The target is a DUF2249 domain-containing protein from Ignavibacteriota.

Target sequence: MTFTAPEWVKENKTAFEYDAQLDLMKGIHPLNFVLSKMEELQSDEIFVLKTGFVPQPLIDKMNELGYQTFTEVVSTSLFHTYIKK

Starting binder: SALEEFKKFLKRATALEGYRYLMSVFMVVPDDPKERKKFVKELLEMLEEFLKKFPNSKEGKFLIKLVKKLQ

Modelled complex:
């Protein structure tokens, strides 16, 4: 687990932030929403996904599609996953 | 297999850790009806293993309700 963020995390503009936790508790699975927003995202922009756990299957899917990711541990129950094109 | 990996994870997991694992898998349920049906079947098998270890947990009861909405 790396704790050093890539430069693009600091340099690129956050265009969208999504706290998935409320939707997950309601039974809404967020994959298609995230994919839709990534299609809209510019190459110099960041999508930030906020979860209460490391969303490894989603990270794997993003990487498989060619997106770059970095996951920050904010606390024991809060994780930010930065995603770019 | 995803089920065998989950079973290995569960050997030393708390109910909260198992719950978080299953929620992370739930995040990537596909929209395609054919792919969803296959995915949900596998997710239910993982949930069954969770319930064997944690049969009376609040986590298990919530997960049952959540996954039933996918069917």

All structures and changes in binding described here are computed predictions, and none has been checked by experiment.

Problem: Would ordering M27R+R36L give me a better binder than the starting design, the first parent?

Solution: No, it is predicted to be far worse. In the parent, binder Met27 nestles among target Leu24, Pro30, Leu49, Thr51, Phe53 and Pro55, while binder Arg36 only grazes target His29. The edited binder cannot be placed reliably. Putting a charge in that largely nonpolar pocket is the likely cause, though the two edits are not tested separately.

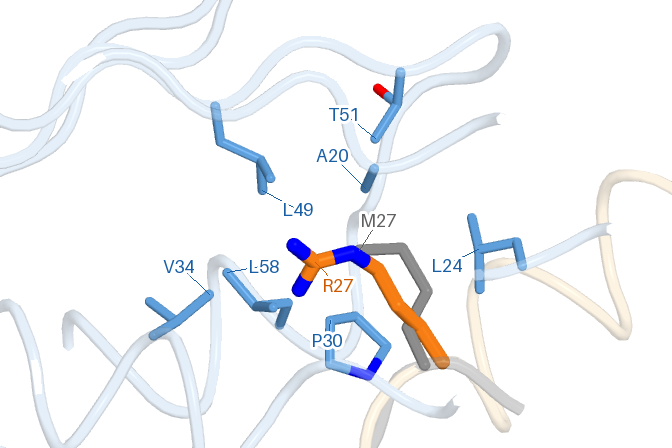
M27R is overlaid on the parent's pose near target Leu24, Pro30 and Leu49, with the old side chain gray, the new one orange and target residues blue. Only one of the repeated predictions is pictured each time, with dashes for its possible hydrogen bonds; some don't hold up in repeat predictions, and the text doesn't count them.

Problem: Would you kindly tell me whether V25Y+V28L is a gain or a loss for binding?

Solution: Seemingly a large loss, as modelled. In the binder's second helix, Val25 brushes target Pro57, and Val28 rests against target Pro57 and Leu58. No dependable complex emerges with both enlarged. Space may be tight here, but either edit could be responsible.

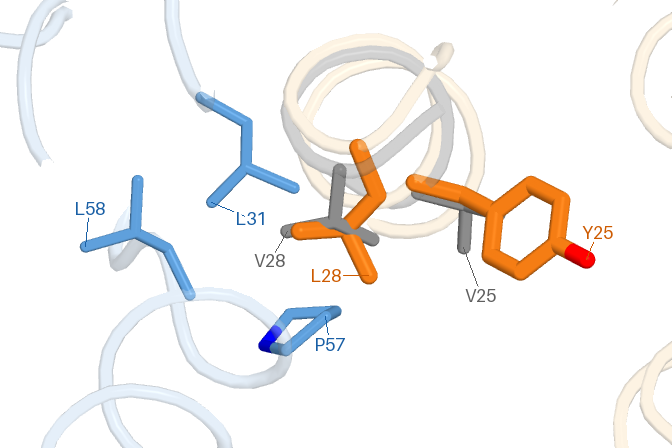
V25Y+V28L is shown with target Leu31, Pro57 and Leu58.

Problem: Quick sanity check on L66A: gain, loss, or wash?

Solution: A predicted loss. Leu66, in the binder's fourth helix, lies against target Gly27, which alanine hardly reaches. Glycine leaves its backbone open to a neighbor, and a lone methyl group is probably too short to cover it.

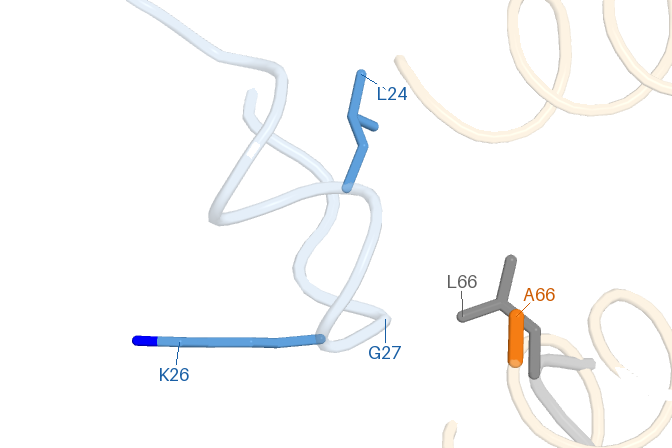
L66A is shown with target Leu24, Lys26 and Gly27.

Problem: Would ordering L66V give me a better binder than I have now?

Solution: No, an equivalent binder is expected, so the parent stays. Valine trades leucine's firm contact with target Gly27 for light touches on target Leu24, Met25 and Gly27. It may retain enough nonpolar bulk to serve where alanine does not.

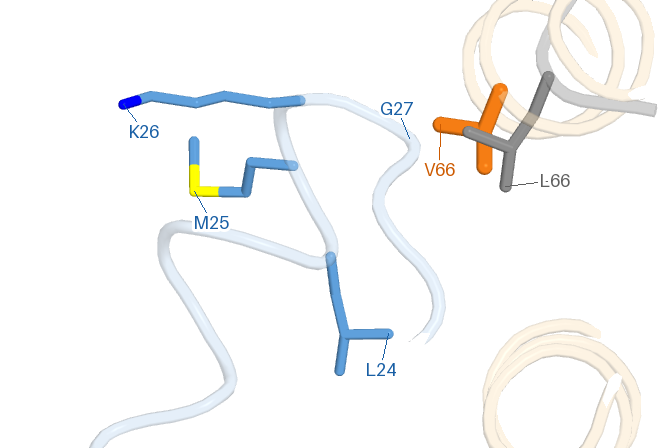
L66V appears beside target Leu24, Met25 and Gly27.

Problem: In your view, is F26L+L70D a gain or a loss for binding?

Solution: A gain, by prediction, and this design becomes the parent. Binder Phe26 presses on target Leu24, Gly27, Ile28 and His29, whereas leucine only skims target Leu24, His29 and Pro30. Binder Leu70 scarcely meets target His29, but aspartate sits against it and forms a hydrogen bond. Elsewhere, binder Leu66 loses its hold on target Gly27, and binder Lys69 its hydrogen bond to the backbone of target Lys26. The new polar pairing may outweigh these losses, although this design alone cannot divide the credit.

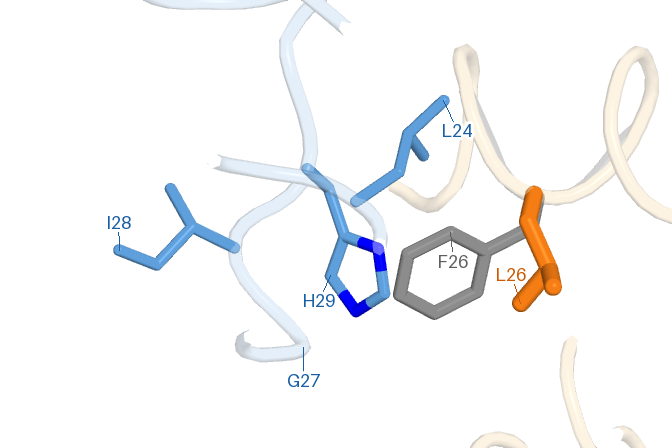
F26L is shown with target Leu24, Gly27, Ile28 and His29.

Problem: Quick check on L66K: gain, loss, or wash?

Solution: A computed loss. In the new parent, binder Leu66 leans on target Met25. Lysine keeps that contact, hydrogen-bonds to the same residue's backbone and reaches target Lys26. However, binder Asp70 loses both its hydrogen bond and its packing with target His29, which plausibly costs more than lysine adds.

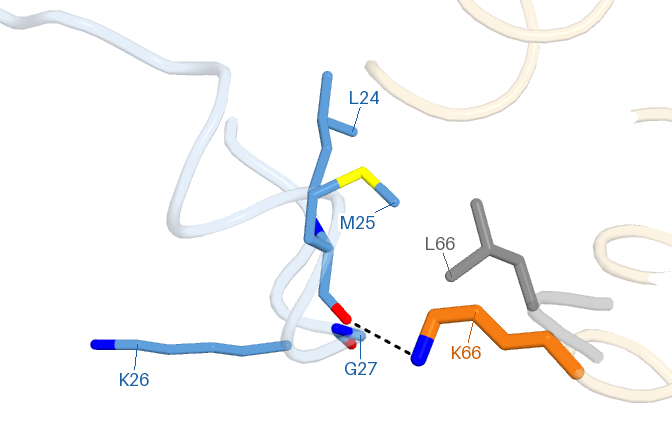
L66K appears beside target Met25 and Lys26.

Problem: Would ordering R20Y give me a better binder than the parent?

Solution: No, it is predicted to be equivalent and is not kept. Binder Arg20 lies against target Phe53 and hydrogen-bonds to the backbone of target Thr76. Tyrosine retains only the Phe53 contact. Either the bond matters little or the aromatic ring makes up for it.

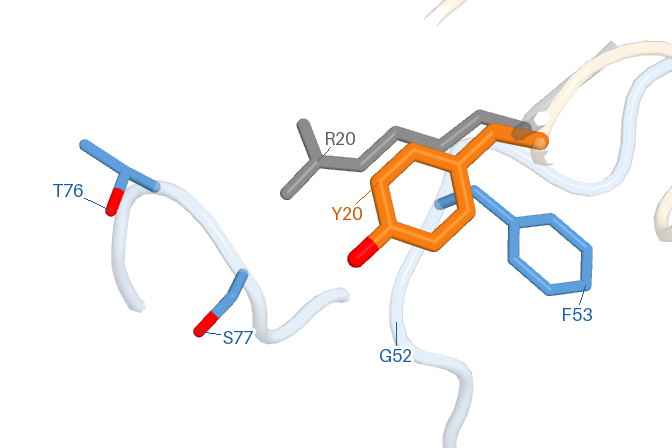
R20Y is shown with target Phe53 and Thr76.

Problem: Would you tell me whether M27S is a gain or a loss for binding?

Solution: Seemingly a large loss, in the prediction. Binder Met27 fills the pocket lined by target Leu24, Pro30 and Phe53, and its backbone hydrogen-bonds to that of target Leu31. Serine has the same backbone yet gives no trustworthy placement, probably because its small polar side chain leaves the pocket empty.

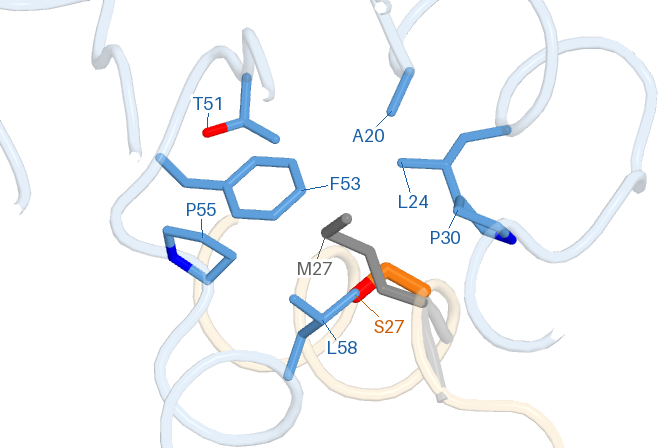
M27S is overlaid on the parent's pose among target Leu24, Pro30, Phe53 and Pro55.

Problem: Quick sanity check on S24D+V28W: gain, loss, or wash?

Solution: A large predicted loss. Binder Ser24 fits against target Phe53 and Pro57, and binder Val28 against target Leu31, Pro57 and Leu58. After the edits, the binding position is uncertain. A charge beside nonpolar rings, a bulky indole in valine's space, or both could be to blame.

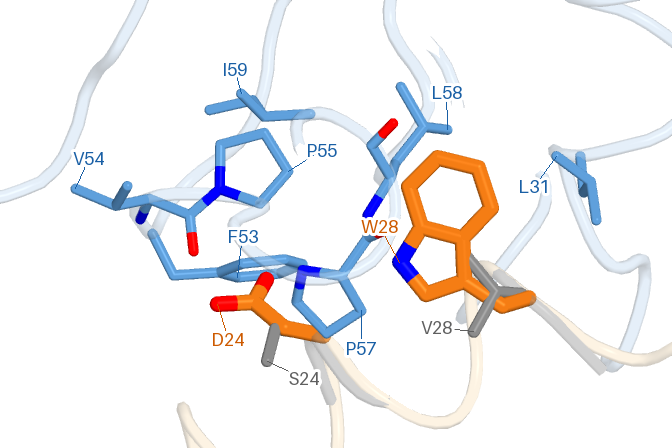
S24D+V28W is overlaid on the parent's pose near target Leu31, Phe53, Pro57 and Leu58.

Problem: Would ordering M27Y give me a better binder than I have now?

Solution: No, a far worse one is expected. Methionine's fit among target Leu24, Pro30 and their neighbors gives way to an unreliable model. Tyrosine offers ample nonpolar surface, but its rigid, hydroxyl-tipped ring presumably cannot follow the path of a flexible chain.

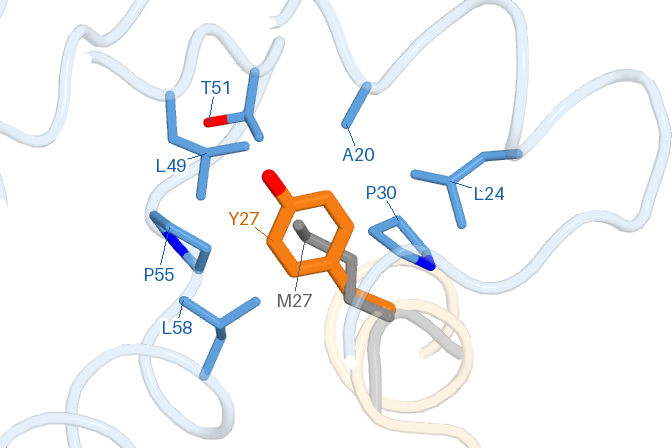
M27Y is overlaid on the parent's pose among target Leu24, Pro30, Leu49 and Thr51.

Problem: Is L26H+L66P a gain or a loss for binding, in your view?

Solution: A large loss, as computed. Binder Leu26 lightly touches target Leu24, His29 and Pro30, and binder Leu66 rests on target Met25; their replacements cannot be located with confidence. Proline lacks the amide hydrogen a helix uses and may distort the binder's fourth helix, though the more polar histidine could also contribute.

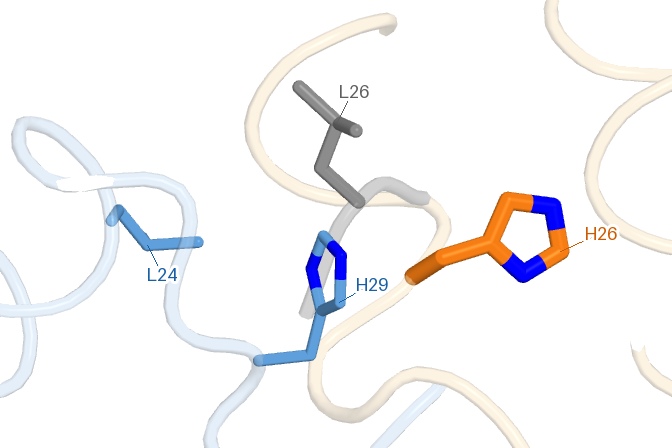
L26H is overlaid on the parent's pose beside target Leu24 and His29.

Problem: Quick check on M27W: gain, loss, or wash?

Solution: A large modelled loss. Methionine occupies the target pocket between Leu24 and Pro55, while tryptophan yields no convincing complex. Since serine and tyrosine also fare badly, the pocket appears to select for a slender, flexible shape as well as nonpolar character.

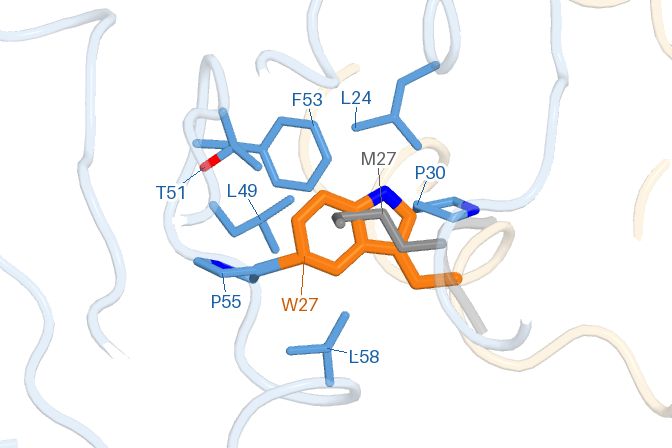
M27W is shown among target Leu24, Pro30, Phe53 and Pro55.

Problem: Would ordering K69R give me a better binder than the parent?

Solution: No, predicted binding is about the same, and lysine stays. Binder Lys69 just grazes target Met25, Lys26 and Gly27, whereas arginine hydrogen-bonds to the backbone of Met25. Such a bond may do little more than replace one with water.

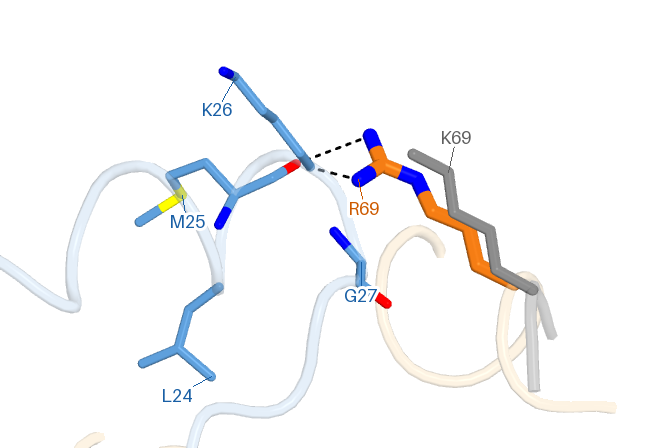
K69R appears beside target Met25, Lys26 and Gly27.

Problem: Would you kindly tell me whether L66W is a gain or a loss?

Solution: Seemingly a large loss in predicted binding. Binder Leu66 sits against target Met25, but with tryptophan the binder finds no reliable seat. The indole may be too large for the gap between the fourth helix and the target.

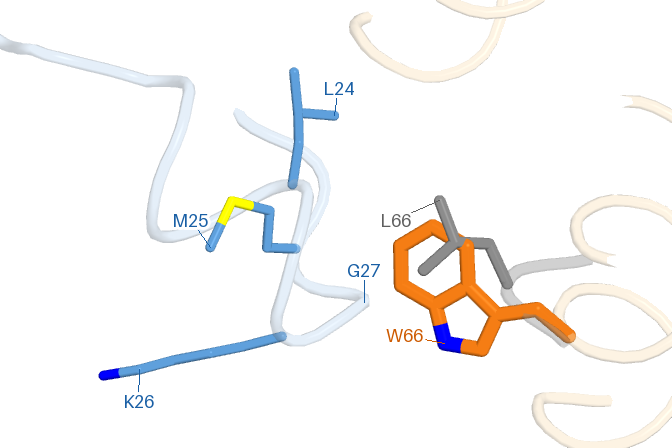
L66W is shown with target Leu24, Met25 and Gly27.

Problem: Quick sanity check on M23A+L26P: gain, loss, or wash?

Solution: A large computed loss. Binder Met23 bridges target Leu24 and Phe53, while binder Leu26 makes only glancing contacts, and the edited design has no credible bound arrangement. Alanine would shorten that nonpolar bridge, and proline could bend the helix carrying binder Met27. Their effects cannot be separated here.

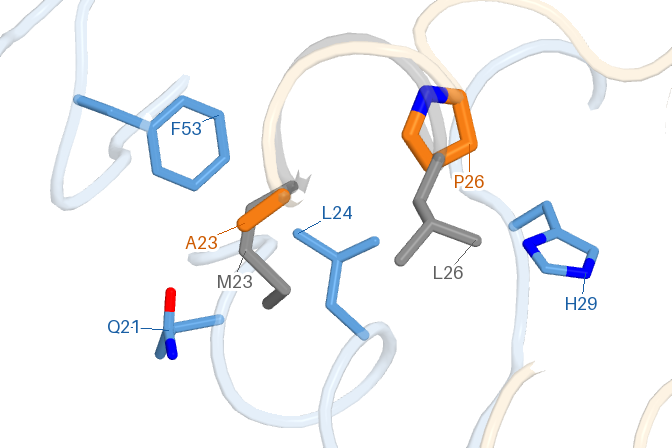
M23A+L26P is overlaid on the parent's pose near target Leu24, His29 and Phe53.

Problem: Would ordering L26F give me a better binder than I have now?

Solution: Yes, a better binder is predicted, and it becomes the parent. Where leucine only skims the surface, the restored phenylalanine lies against target Leu24, Gly27 and His29, and binder Leu66 regains target Gly27. Binder Met27 loses its contact with target Leu49, and binder Asp70 stops packing against target His29 but keeps the hydrogen bond. The broad ring probably covers this target loop better, which suggests that the earlier gain comes from L70D in spite of F26L.

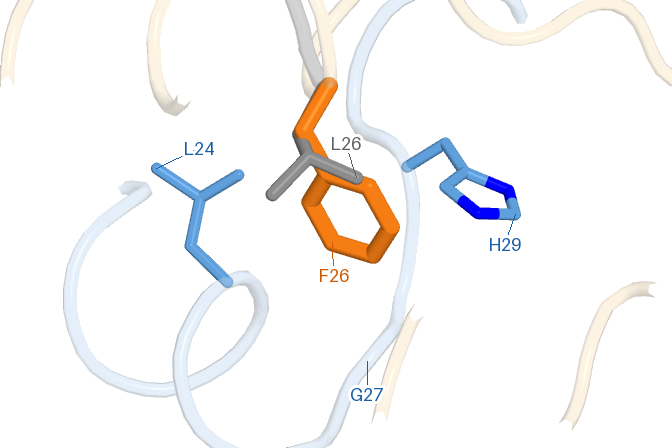
L26F is shown with target Leu24, Gly27 and His29.

Problem: In your view, is L66I a gain or a loss for binding?

Solution: A loss, according to the prediction. Both side chains rest on target Gly27, so the contacts do not explain it. Nor is branching near the backbone a sufficient reason, since valine shares that feature and is tolerated in the starting design.

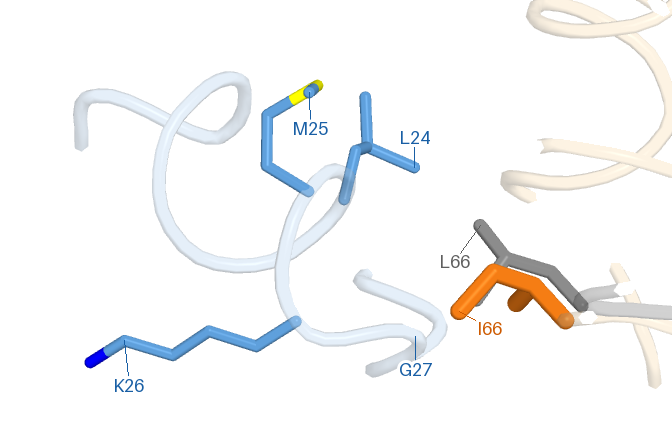
L66I appears beside target Leu24, Met25 and Gly27.

Problem: Quick check on F39H: gain, loss, or wash?

Solution: A predicted loss. Position 39, in the binder's third helix, makes no lasting target contact with either side chain. Binder Met27 regains target Leu49, while binder Val28 loses target Leu31. The effect is presumably indirect, perhaps because polar histidine disturbs the binder's own packing.

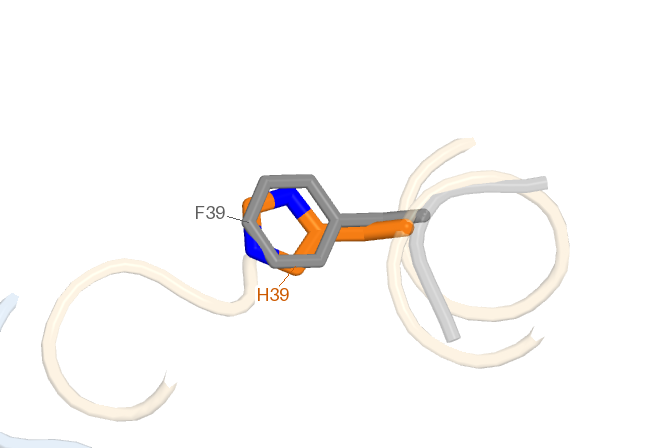
F39H is shown with no target residue near enough to draw.

The best design overall is the parent produced by L26F. It differs from the start only by L70D and is predicted to bind far better.

Final binder: SALEEFKKFLKRATALEGYRYLMSVFMVVPDDPKERKKFVKELLEMLEEFLKKFPNSKEGKFLIKLVKKDQ

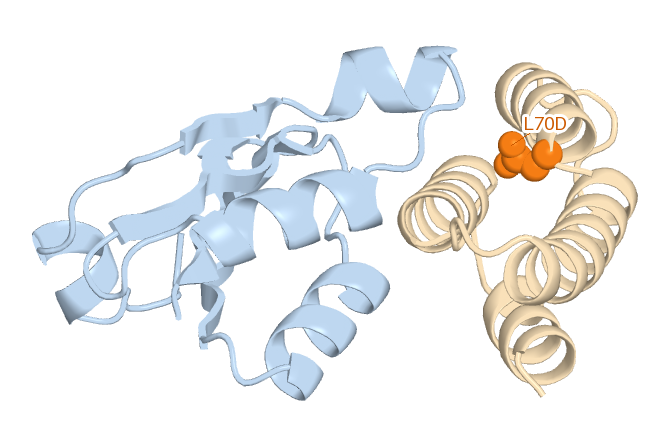
The final complex has the target in pale blue, the binder in pale orange and the L70D side chain as orange spheres.

The predictions favor a binder whose second helix carries a closely fitted, mostly nonpolar face. At its center is Met27, which fills the pocket of target Leu24, Pro30, Thr51, Phe53 and Pro55 and makes a backbone hydrogen bond to target Leu31. Phenylalanine is preferred to leucine at binder position 26. Binder Met23, Ser24, Val25 and Val28 seem worth keeping, although that evidence comes only from paired edits. In the fourth helix, the predictions favor aspartate at 70 to hydrogen-bond with target His29, and leucine at 66, where valine is the only replacement tried that holds level.

Tyrosine at binder position 20 and arginine at 69 are tolerated without predicted benefit. The predictions argue against replacing Met27, putting histidine at 39 and, less certainly, adding charge or bulk near target Pro57 or proline within the binder's contacting helices.